On this target, the binder covers a surface where greasy and charged residues sit side by side. L3, I4 and L6 make one nonpolar patch, M30, M32 and I33 another, and W114 stands beside I120. Threaded between them are charges: D8, K9, R11, D28, R29 and E117. The target is a putative pre-16S rRNA nuclease from the Bacteroidota/Chlorobiota group, and the sequence shown may be one domain of it.

The target sequence: MRLIGLTDKGRLLGLDIGAKRCGLAWTDRMQMIPSVVGTYSQQGLKAKLLEHVAEEPPPGIAGFVLGWPLQADGSPSTSMHEVVAFDAWLKKTFPAIPIHHQDEFGSSQEAMQWMVESGIPRGKRAQKGAVDSTAAAVILQRYLQQHG

The binder is a 90-residue minibinder whose first and third helices do most of the touching, helped by a loop around P65 and S66.

The starting design: DDDDDDDDRRRRRRFNLFGGRRIAGKLLDDYEELMRKALERSKKIAKKVLMVFQNLFKKILKKAPSPRQRIQLRRIIKKFEKDLEELDKQ

Co-folded model of the target and the binder:
């Protein structure tokens, strides 16, 4: 009651899983704004997640928000098997941390729109990983808008 | 006090997704930590911390280049307005 407006929910980690490149984003501890962390291989992302989960001060990582690659008609996209495998790895590795599945349809296009609207030049938008890490932040923003 | 001049618009266009959201996220983490300590000290200190951080986010809002970033920043600023009202009731 006396801790007005302080909601220490813990960070959410947003994940955009692909075969070659994975995007990682996170929120602040009050879950108000997503920001980009980086782009990694799947093995690099696994190492980064182990590091972040271990290093996060109490209350720890509140959850993973995993992009769920469905098409507009509800059918799975070509990356679904990568995402399902990563989901299983998360459950095994971090059994105490909830995993949320967030529809990611059009998230790469939306990520590009974010970068264009932010004034990021075409050359930088075309750099490897820029779309992937931004898509992870889009996934987090969608989750927060639906569950905030 | 011409916050929307051409210099501000050029700064907004150069303010990229990585920098702006990362700074806002860090400021929110810092705010949470400082506010916990301030509430233990006094209502007056807590109000000062809230107003300082609200003003910082208002400055970030003026430089935010995208409509989506601005929506998120306005939500943060509105939260601080609600927290100030609630603090005044205590």
């Amino acid at each position: 009651m006396r801790l007005i407006g302080l909601t220490d929910k813990g960070r959410l980690l947003g994940l955009d899983i692909g075969a070659k490149r994975c995007g990682l984003a996170w929120t602040d501890r009050m879950q108000m704004i997503p920001s980009v962390v980086g782009t990694y291989s799947q093995q690099g992302l696994k190492a980064k997640l182990l590091e972040h989960v271990a290093e996060e001060p109490p209350p720890g990582i509140a959850g993973f928000v995993l992009g769920w690659p469905l098409q507009a008609d509800g059918s799975p996209s070509t990356s679904m098997h990568e995402v399902v495998a990563f989901d299983a790895w998360l459950k095994k590795t971090f059994p105490a941390i909830p995993i949320h599945h967030q529809d990611e349809f059009g998230s790469s296009q939306e990520a590009m729109q974010w970068m264009v609207e932010s004034g990021i030049p075409r050359g930088k938008r075309a750099q490897k990983g820029a779309v992937d890490s931004t898509a992870a932040a889009v996934i987090l923003q969608r989750y927060l808008q639906q569950h905030g | 006090d011409d916050d929307d001049d051409d210099d501000d618009r050029r700064r907004r266009r150069r303010f990229n997704l990585f920098g702006g959201r990362r700074i806002a996220g860090k400021l929110l983490d810092d705010y949470e930590e400082l506010m916990r300590k301030a509430l233990e000290r006094s209502k007056k200190i807590a109000k000062k911390v809230l107003m300082v951080f609200q003003n910082l986010f208002k400055k970030i809002l003026k430089k935010a280049p995208s409509p989506r970033q601005r929506i998120q920043l306005r939500r943060i600023i509105k939260k601080f307005e609600k927290d100030l009202e609630e603090l005044d009731k205590q």

Structures and outcomes here are all computed: designs are ranked by how good their modelled interfaces look, not by any measured affinity, and whether any of them really binds is unknown.

## Candidate 1: positions 28, 69 and 83

Briefly, what do L28->R, Q69->T and D83->T do to binding? On the binder's first helix, L28 packs against the target's D28, M30 and M32. On the third helix, Q69 only grazes S118 and D83 only grazes I4 and G5.

The prediction is that they impair it, so the starting design remains the current lead. The model no longer settles on a trustworthy placement, so there are no new contacts to read. A likely factor is the charged arginine replacing a greasy leucine beside two methionines.

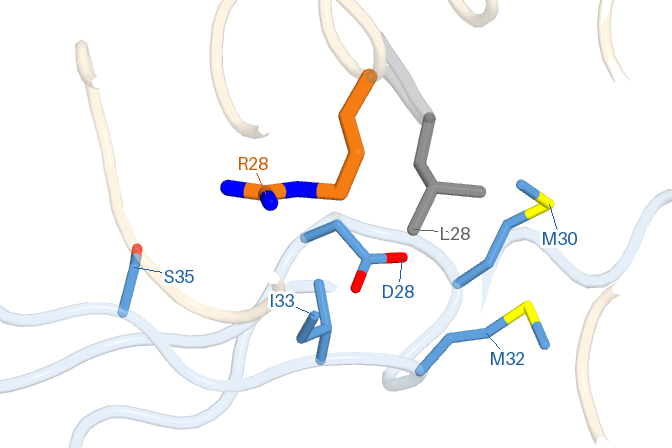
L28->R near target residues D28, M30, M32, I33 and S35, with the old side chain in gray, the new one in orange and the target in blue. Only one of the repeated predictions is pictured each time, with dashes for its possible hydrogen bonds; some don't hold up in repeat predictions, and the text doesn't count them.

## Candidate 2: positions 31, 69 and 76

Would Y31->E, Q69->V and I76->Q leave the binder binding the target any differently from the current lead? Y31, on the first helix, packs on M30. I76, on the third, packs on M32, while Q69 has its faint touch on S118.

Yes, far more weakly, by prediction, and the lead stays. The modelled pose is again too uncertain to trust. Glutamate and glutamine are both more polar than what they replace, which probably suits the methionines poorly, though the three mutations can't be separated.

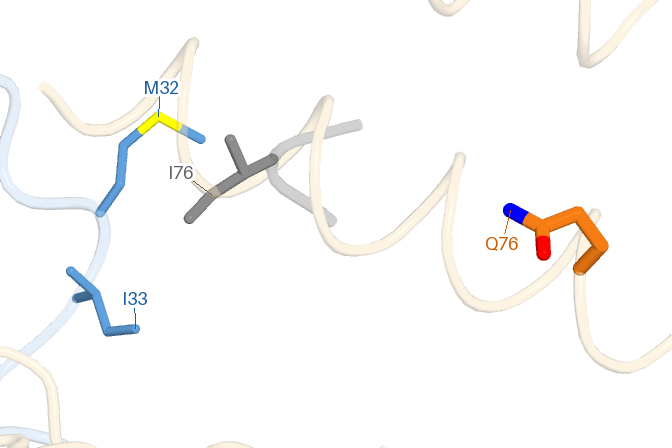
I76->Q near target residues M32 and I33.

## Candidate 3: positions 12 and 36

How would R12->Q and R36->L change the binder's engagement with the target? R12 sits in a loop with no steady target contact. R36, on the first helix, lightly touches L3, L6 and D8.

Engagement is predicted to stay about the same, and the lead is kept. L36 now packs on L3 and L6, and Q12 still touches nothing steadily. Elsewhere, F18 gains I120 while P65 loses S118. Leucine suits the greasy patch but gives up a positive charge near D8, which may be why little changes overall.

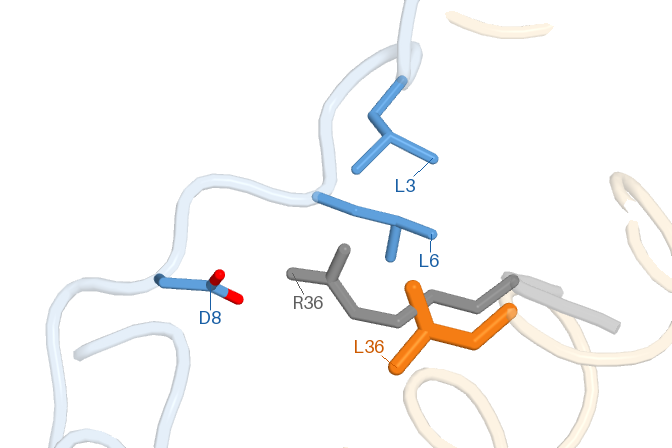
R36->L near target residues L3, L6 and D8.

## Candidate 4: positions 32 and 36

Should I expect E32->D and R36->L to leave binding to the target intact, or change it? E32, on the first helix, forms a salt bridge with R29 and packs on M30, but also sits close to D8, a like charge. R36 has only light contacts with L3, L6 and D8.

Binding is predicted to stay essentially intact, so the lead doesn't change. D32 keeps M30 but loses the salt bridge along with the closeness to D8. L36 packs on L3, and P65 again loses S118. Losing an attraction and a repulsion together may roughly cancel.

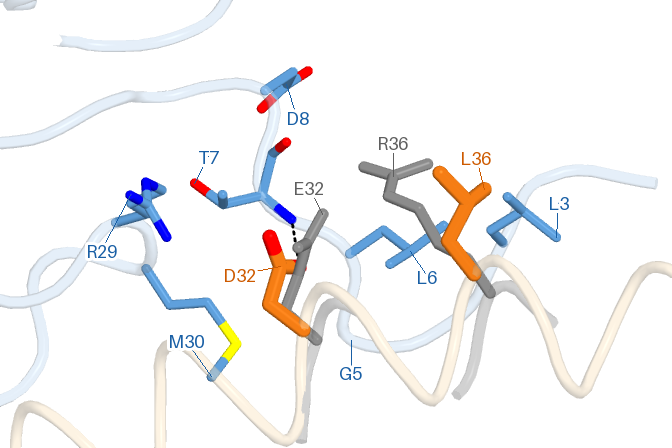
E32->D and R36->L near target residues L3, G5, L6, T7, D8, R29 and M30.

## Candidate 5: positions 22, 29 and 79

Briefly, what about R22->K, D29->Q and K79->F, and binding? On the first helix, R22's side chain hydrogen-bonds to the backbone of V36, while D29 pairs with R11 and hydrogen-bonds to the backbone of R29. On the third helix, K79 hydrogen-bonds to the backbone of G5 and packs on M32.

They are predicted to impair it badly, and all three are dropped. No dependable pose comes out of the model. Phenylalanine can't replace K79's hydrogen bond, which may contribute, but nothing here shows which mutation matters most.

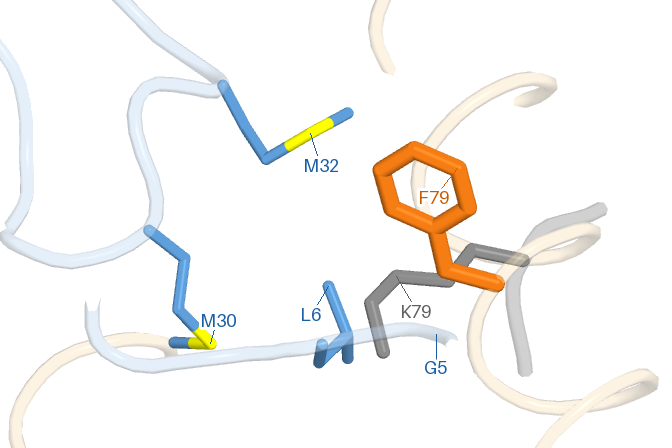
K79->F near target residues G5, L6, M30 and M32.

## Candidate 6: positions 24, 86 and 90

Would A24->G, E86->D and Q90->D make the binder bind the target any differently from the current lead? A24, on the first helix, just brushes I33. E86, on the third, packs on I4. Q90, at the chain's end, also packs on I4 and hydrogen-bonds to the backbone of M1.

Yes, the prediction is much weaker binding, and the lead stands. The model can't place this version reliably either. Glycine tends to loosen a helix, so A24->G is one possible contributor among the three.

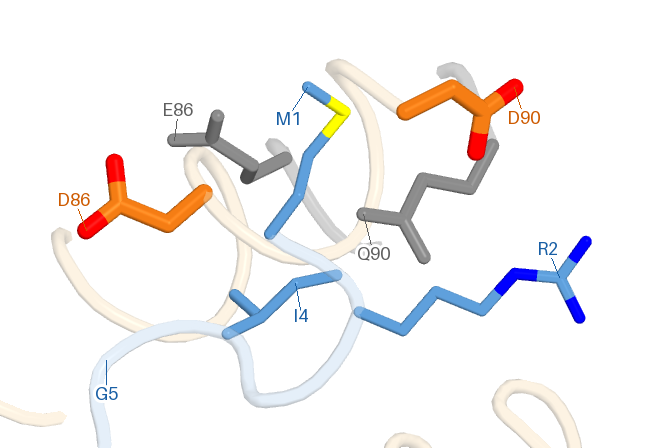
Q90->D and E86->D near target residues M1, R2, I4 and G5.

## Candidate 7: positions 22, 68 and 83

How would R22->W, R68->H and D83->Q change the binder's engagement with the target? R22 hydrogen-bonds to the backbone of V36. R68, on the third helix, packs on W114 and forms salt bridges with E110 and E117. D83 barely reaches I4 and G5.

The model expects engagement to be about the same, so the lead is unchanged. The pose shifts, however. W22 has no steady contact, and H68 keeps W114 but not the salt bridges. Q83 packs on L3 and L6 and hydrogen-bonds to the backbones of R2 and I4. L28 gains I33, while R21 loses I33 and W114 and D29 loses its packing on R29. The gains and losses plausibly offset each other.

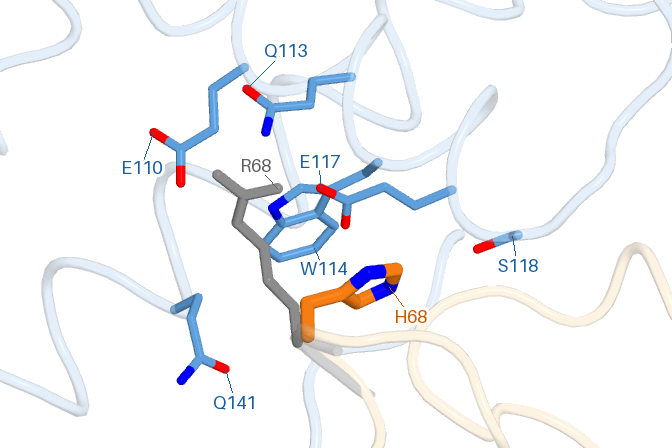
R68->H near target residues E110, Q113, W114, E117, S118 and Q141.

## Candidate 8: positions 18 and 66

Should I expect F18->L and S66->F to leave binding to the target intact, or change it? F18, near the start of the first helix, packs on V36. S66, in the loop before the third helix, packs on E117.

The prediction is a change for the better, and this becomes the current lead. L18 now packs on I120, and F66 on S118 and G119. R36 gains a hydrogen bond to the backbone of T7, and K79 packs on G5. E32 is no longer crowded by D8, though P65 loses S118 and R68 loses E110. Phenylalanine's larger nonpolar surface may help, but the two mutations arrive together.

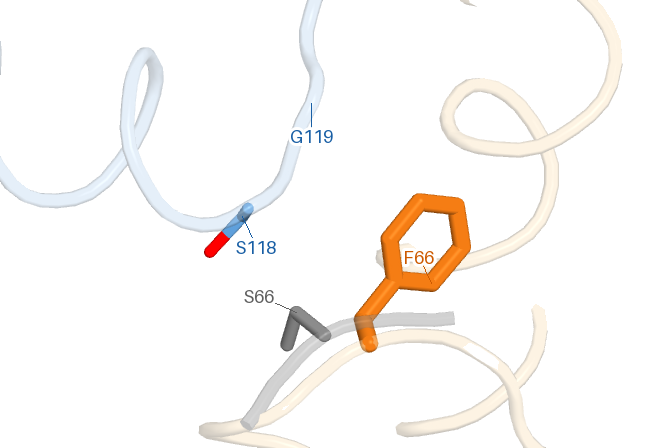
S66->F near target residues S118 and G119.

## Candidate 9: positions 21 and 28

Briefly, how do R21->Y and L28->N affect binding? In the current lead, R21 packs on I33 and W114, and L28 packs on D28, M32 and I33. Both sit on the first helix.

They are predicted to impair it severely, and neither is kept. Y21 holds I33 and W114 and adds P34. N28 hydrogen-bonds to D28 and touches M30, but loses M32 and I33. R36 also loses its links to D8 and T7, and K79 loses G5. Polar asparagine is probably a poor stand-in for leucine on this greasy patch.

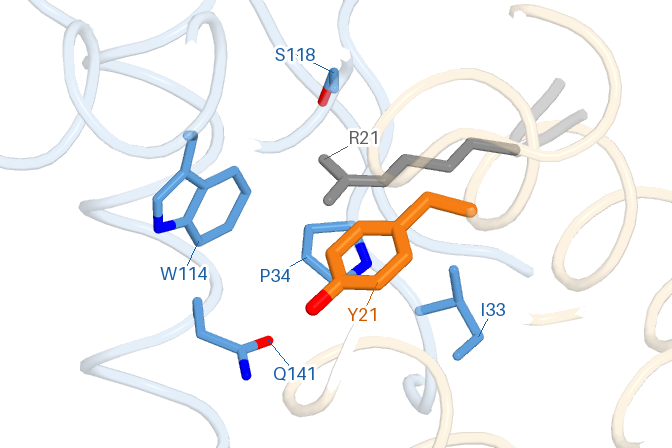
R21->Y near target residues I33, P34, W114, S118 and Q141.

## Candidate 10: positions 21, 32 and 83

Would R21->Q, E32->V and D83->I leave the binder binding the target any differently from the current lead? R21 packs on I33 and W114. E32 packs on M30 and forms a salt bridge with R29. D83 packs on I4.

Yes, more strongly, by prediction, and all three are carried forward. Q21 keeps only I33, and I83 barely touches L3, T7 and M30. V32 packs on T7, D8, R29 and M30, while neighboring E33 picks up a salt bridge with R29. Y31 gains T7, though M35 and R36 lose L6. Nonpolar valine likely suits M30, but the group's gain can't be assigned to it alone.

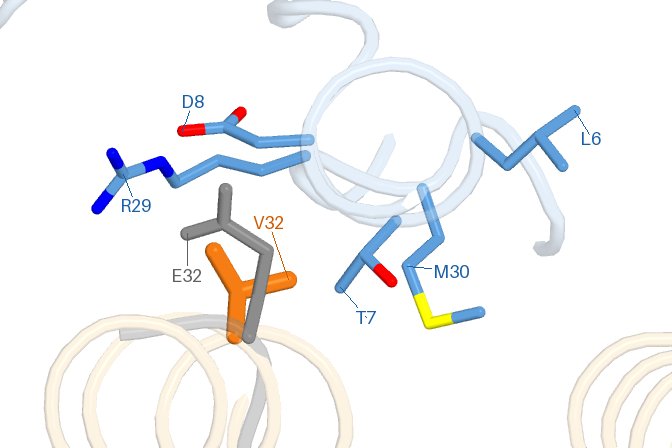
E32->V near target residues L6, T7, D8, R29 and M30.

## Candidate 11: positions 4, 33 and 75

How would D4->F, E33->K and R75->Q change the binder's engagement with the target? D4 lies in the leading loop, with no steady contact. E33 forms its salt bridge with R29, and R75, on the third helix, barely touches M32 and Q145.

Engagement is predicted to be about the same, so the lead holds. F4 packs on K124, K33 touches nothing steadily, and Q75 only grazes M32. Lysine can't pair with the like-charged R29, but the new contact at F4 may compensate.

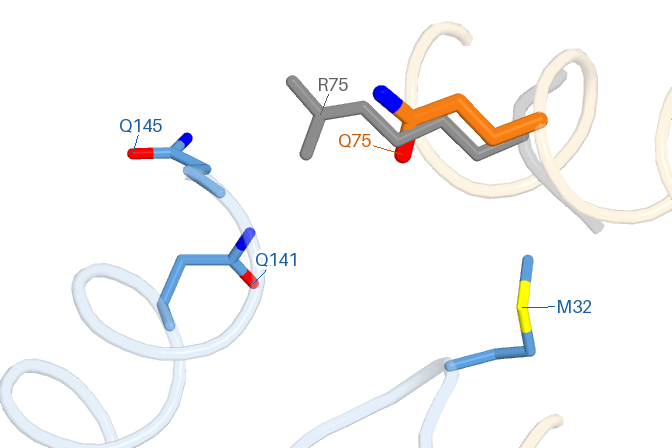
R75->Q near target residues M32, Q141 and Q145.

## Candidate 12: positions 29, 36 and 68

Should I expect D29->P, R36->K and R68->K to leave binding to the target intact, or change it? D29 pairs with R11 and hydrogen-bonds to the backbone of R29. R36 pairs with D8. R68 packs on W114 and pairs with E117.

A change much for the worse is predicted, and the lead stays put. The modelled pose is not dependable enough to read contacts from. Proline commonly disrupts the middle of a helix, which is where D29 sits, so it is a plausible culprit, though not an isolated one.

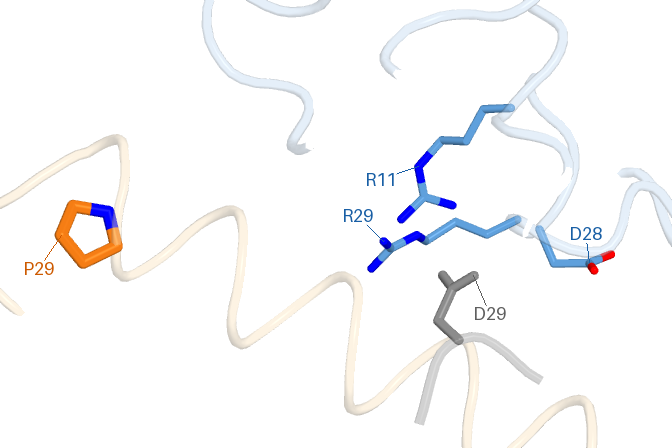
D29->P near target residues R11, D28 and R29.

## Candidate 13: positions 33, 68 and 86

Briefly, what do E33->D, R68->L and E86->I do to binding? E33 forms a salt bridge with R29, R68 packs on W114 and pairs with E117, and E86 barely touches L3.

They are predicted to improve it, and this becomes the current lead. D33 keeps the salt bridge with R29. L68 gives up E117 but packs on both W114 and Q141, and I86 now packs on L3. A24 gains I33, and Q72 gains Q141. Nonpolar side chains probably fit better beside W114 and L3, although the shares of the three mutations are unknown.

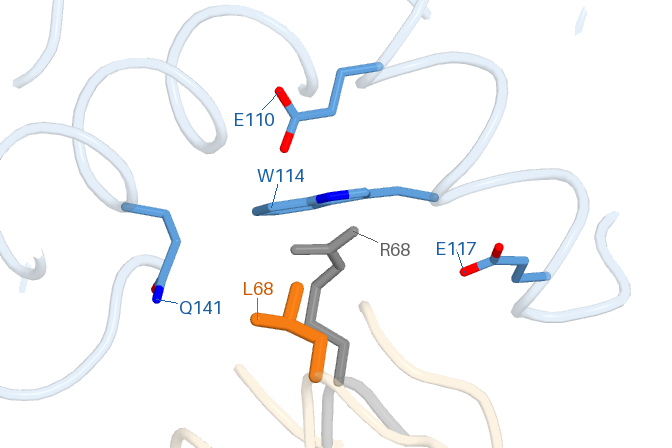
R68->L near target residues E110, W114, E117 and Q141.

## Candidate 14: positions 36, 66 and 79

Would R36->K, F66->I and K79->R leave the binder binding the target any differently from the current lead? R36 packs on I4 and pairs with D8. F66 packs on E117 and S118. K79 packs on M32, with the like-charged K9 close by.

No, essentially no differently, according to the model, and the lead is retained. K36 keeps the D8 salt bridge and hydrogen-bonds to the backbone of P58. I66 barely touches E117. R79 keeps M32 and hydrogen-bonds to the backbone of M30, while Y31 loses T7. Positions 36 and 79 both keep their positive charge, which may explain the small effect.

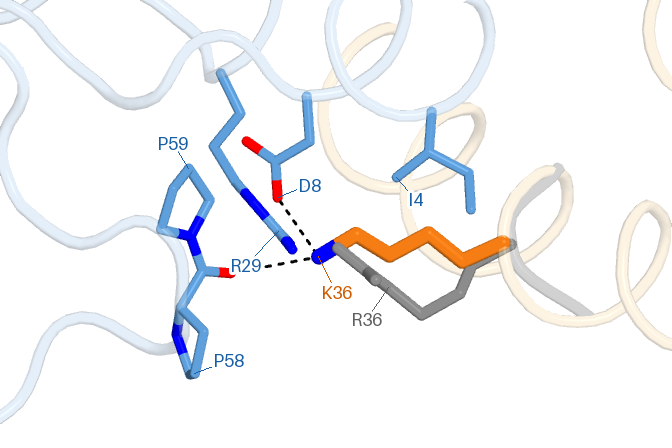
R36->K near target residues I4, D8, R29, P58 and P59.

## Candidate 15: positions 36 and 80

How would R36->K and F80->L change the binder's engagement with the target? R36 packs on I4 and pairs with D8, while F80, on the third helix, packs on M30.

It is predicted to leave engagement about the same, and the lead is unchanged. K36 keeps both I4 and the D8 salt bridge, and again hydrogen-bonds to the backbone of P58. L80 still packs on M30. Each mutation preserves the basic character of its side chain, charged at 36 and nonpolar at 80.

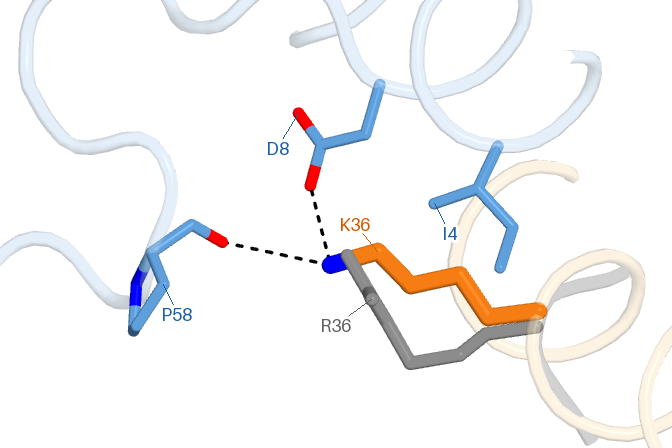
R36->K near target residues I4, D8 and P58.

## Candidate 16: positions 68 and 80

Should I expect L68->V and F80->H to leave binding to the target intact, or change it? L68 packs on W114 and Q141, and F80 packs on M30.

The expected change is for the worse, so neither mutation is kept. The pose shifts: V68 now packs on Q145 and G148, and H80 has no steady contact. F66 gains W114 and Q141 but loses E117, and L28 gains I33. M35 loses T7, and Q72 loses I33. Histidine is more polar than phenylalanine, which may explain the lost contact with M30.

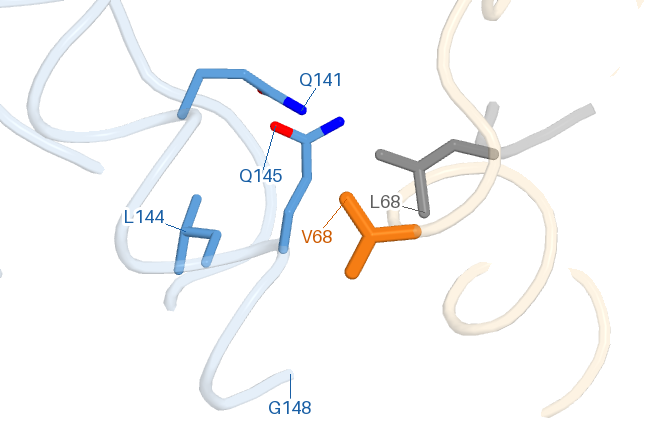
L68->V near target residues Q141, L144, Q145 and G148.

## Candidate 17: positions 21 and 68

Briefly, what about Q21->R and L68->E, and binding? Q21 packs on I33, and L68 packs on W114 and Q141.

The model expects them to impair it strongly, and the lead remains. R21 actually gains contacts: W114, the backbone of P34 and Q141. E68, however, barely touches W114. I76 gains I33, while A24 loses I33 and Q72 loses Q141. Charged glutamate is probably a poor replacement for leucine beside W114, and the extra contacts at R21 don't make up the difference.

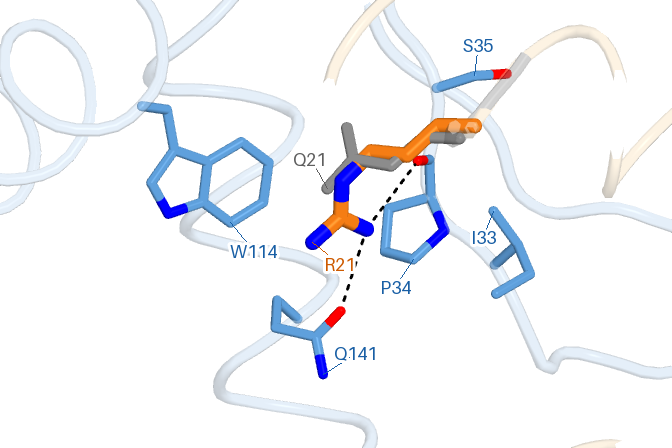
Q21->R near target residues I33, P34, S35, W114 and Q141.

## Candidate 18: positions 29, 66 and 75

Would D29->N, F66->S and R75->N leave the binder binding the target any differently from the current lead? D29 forms salt bridges with R11 and R29 but sits close to the like-charged D28. F66 packs on E117 and S118. R75 barely touches M32, L144 and G148.

No, about the same is predicted, so the lead stands. N29 loses the salt bridges but keeps its hydrogen bond to the backbone of R29. S66 and N75 barely touch E117 and M32. I76 gains I33, while A24, L28 and V32 each lose a contact. Removing the charge at 29 also removes its repulsion with D28, so the effects may balance.

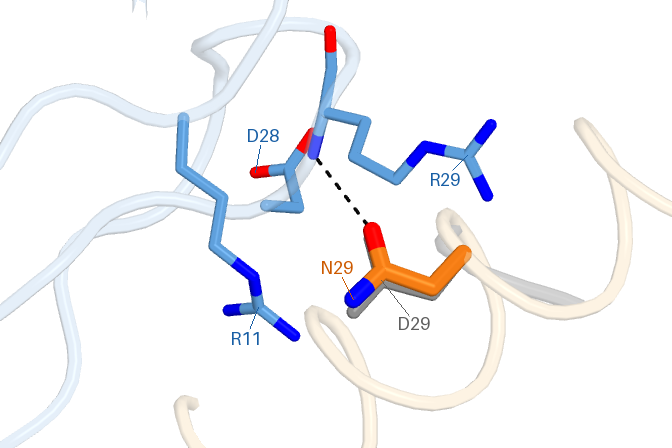
D29->N near target residues R11, D28 and R29.

## What this target wants from a binder

The overall best is the lead set by E33->D, R68->L and E86->I, built on the two earlier improvements. It is predicted to be far better than the starting design, with a confidently modelled interface.

The best design: DDDDDDDDRRRRRRFNLLGGQRIAGKLLDDYVDLMRKALERSKKIAKKVLMVFQNLFKKILKKAPFPLQRIQLRRIIKKFEKILEILDKQ

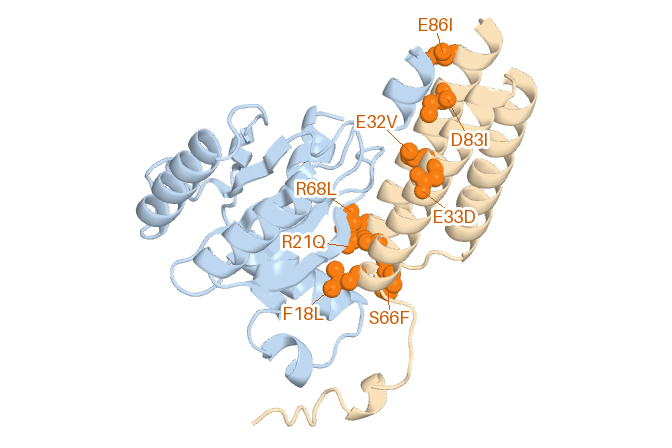
The whole complex, with the target in pale blue, the binder in pale orange and the side chains that differ from the starting design as orange spheres.

The predictions favor nonpolar side chains facing the greasy patches. Leucine at 28 looks important: arginine and asparagine there both appear in weakened candidates. Y31, I76 and F80 cover M30 and M32; leucine is tolerated at 80, while the polar replacements at all three positions come with losses. V32 adds to this patch, L39 and I86 meet L3, and L18 meets W114 and I120.

Beside W114, leucine at 68 is in the best design. Valine and glutamate there accompany worse predictions, the latter much worse, but always with a second mutation. At 21, glutamine is the safest choice seen so far.

Charge seems to help where it has a partner. Arginine or lysine at 36 can pair with D8, and an acid at 33 can pair with R29, though leucine at 36 and lysine at 33 are each tolerated in one setting or another. At 29, aspartate or asparagine holds the backbone of R29; proline is best avoided. Lysine or arginine suits 79. The loop at 66 is forgiving: phenylalanine arrives with an improvement, yet isoleucine and serine later cost little.

What to avoid, then, is polar or charged residues against the methionines, an acid beside W114, and helix-disturbing proline or glycine in the first helix. Because every candidate combines mutations, these remain patterns to test, not proven rules.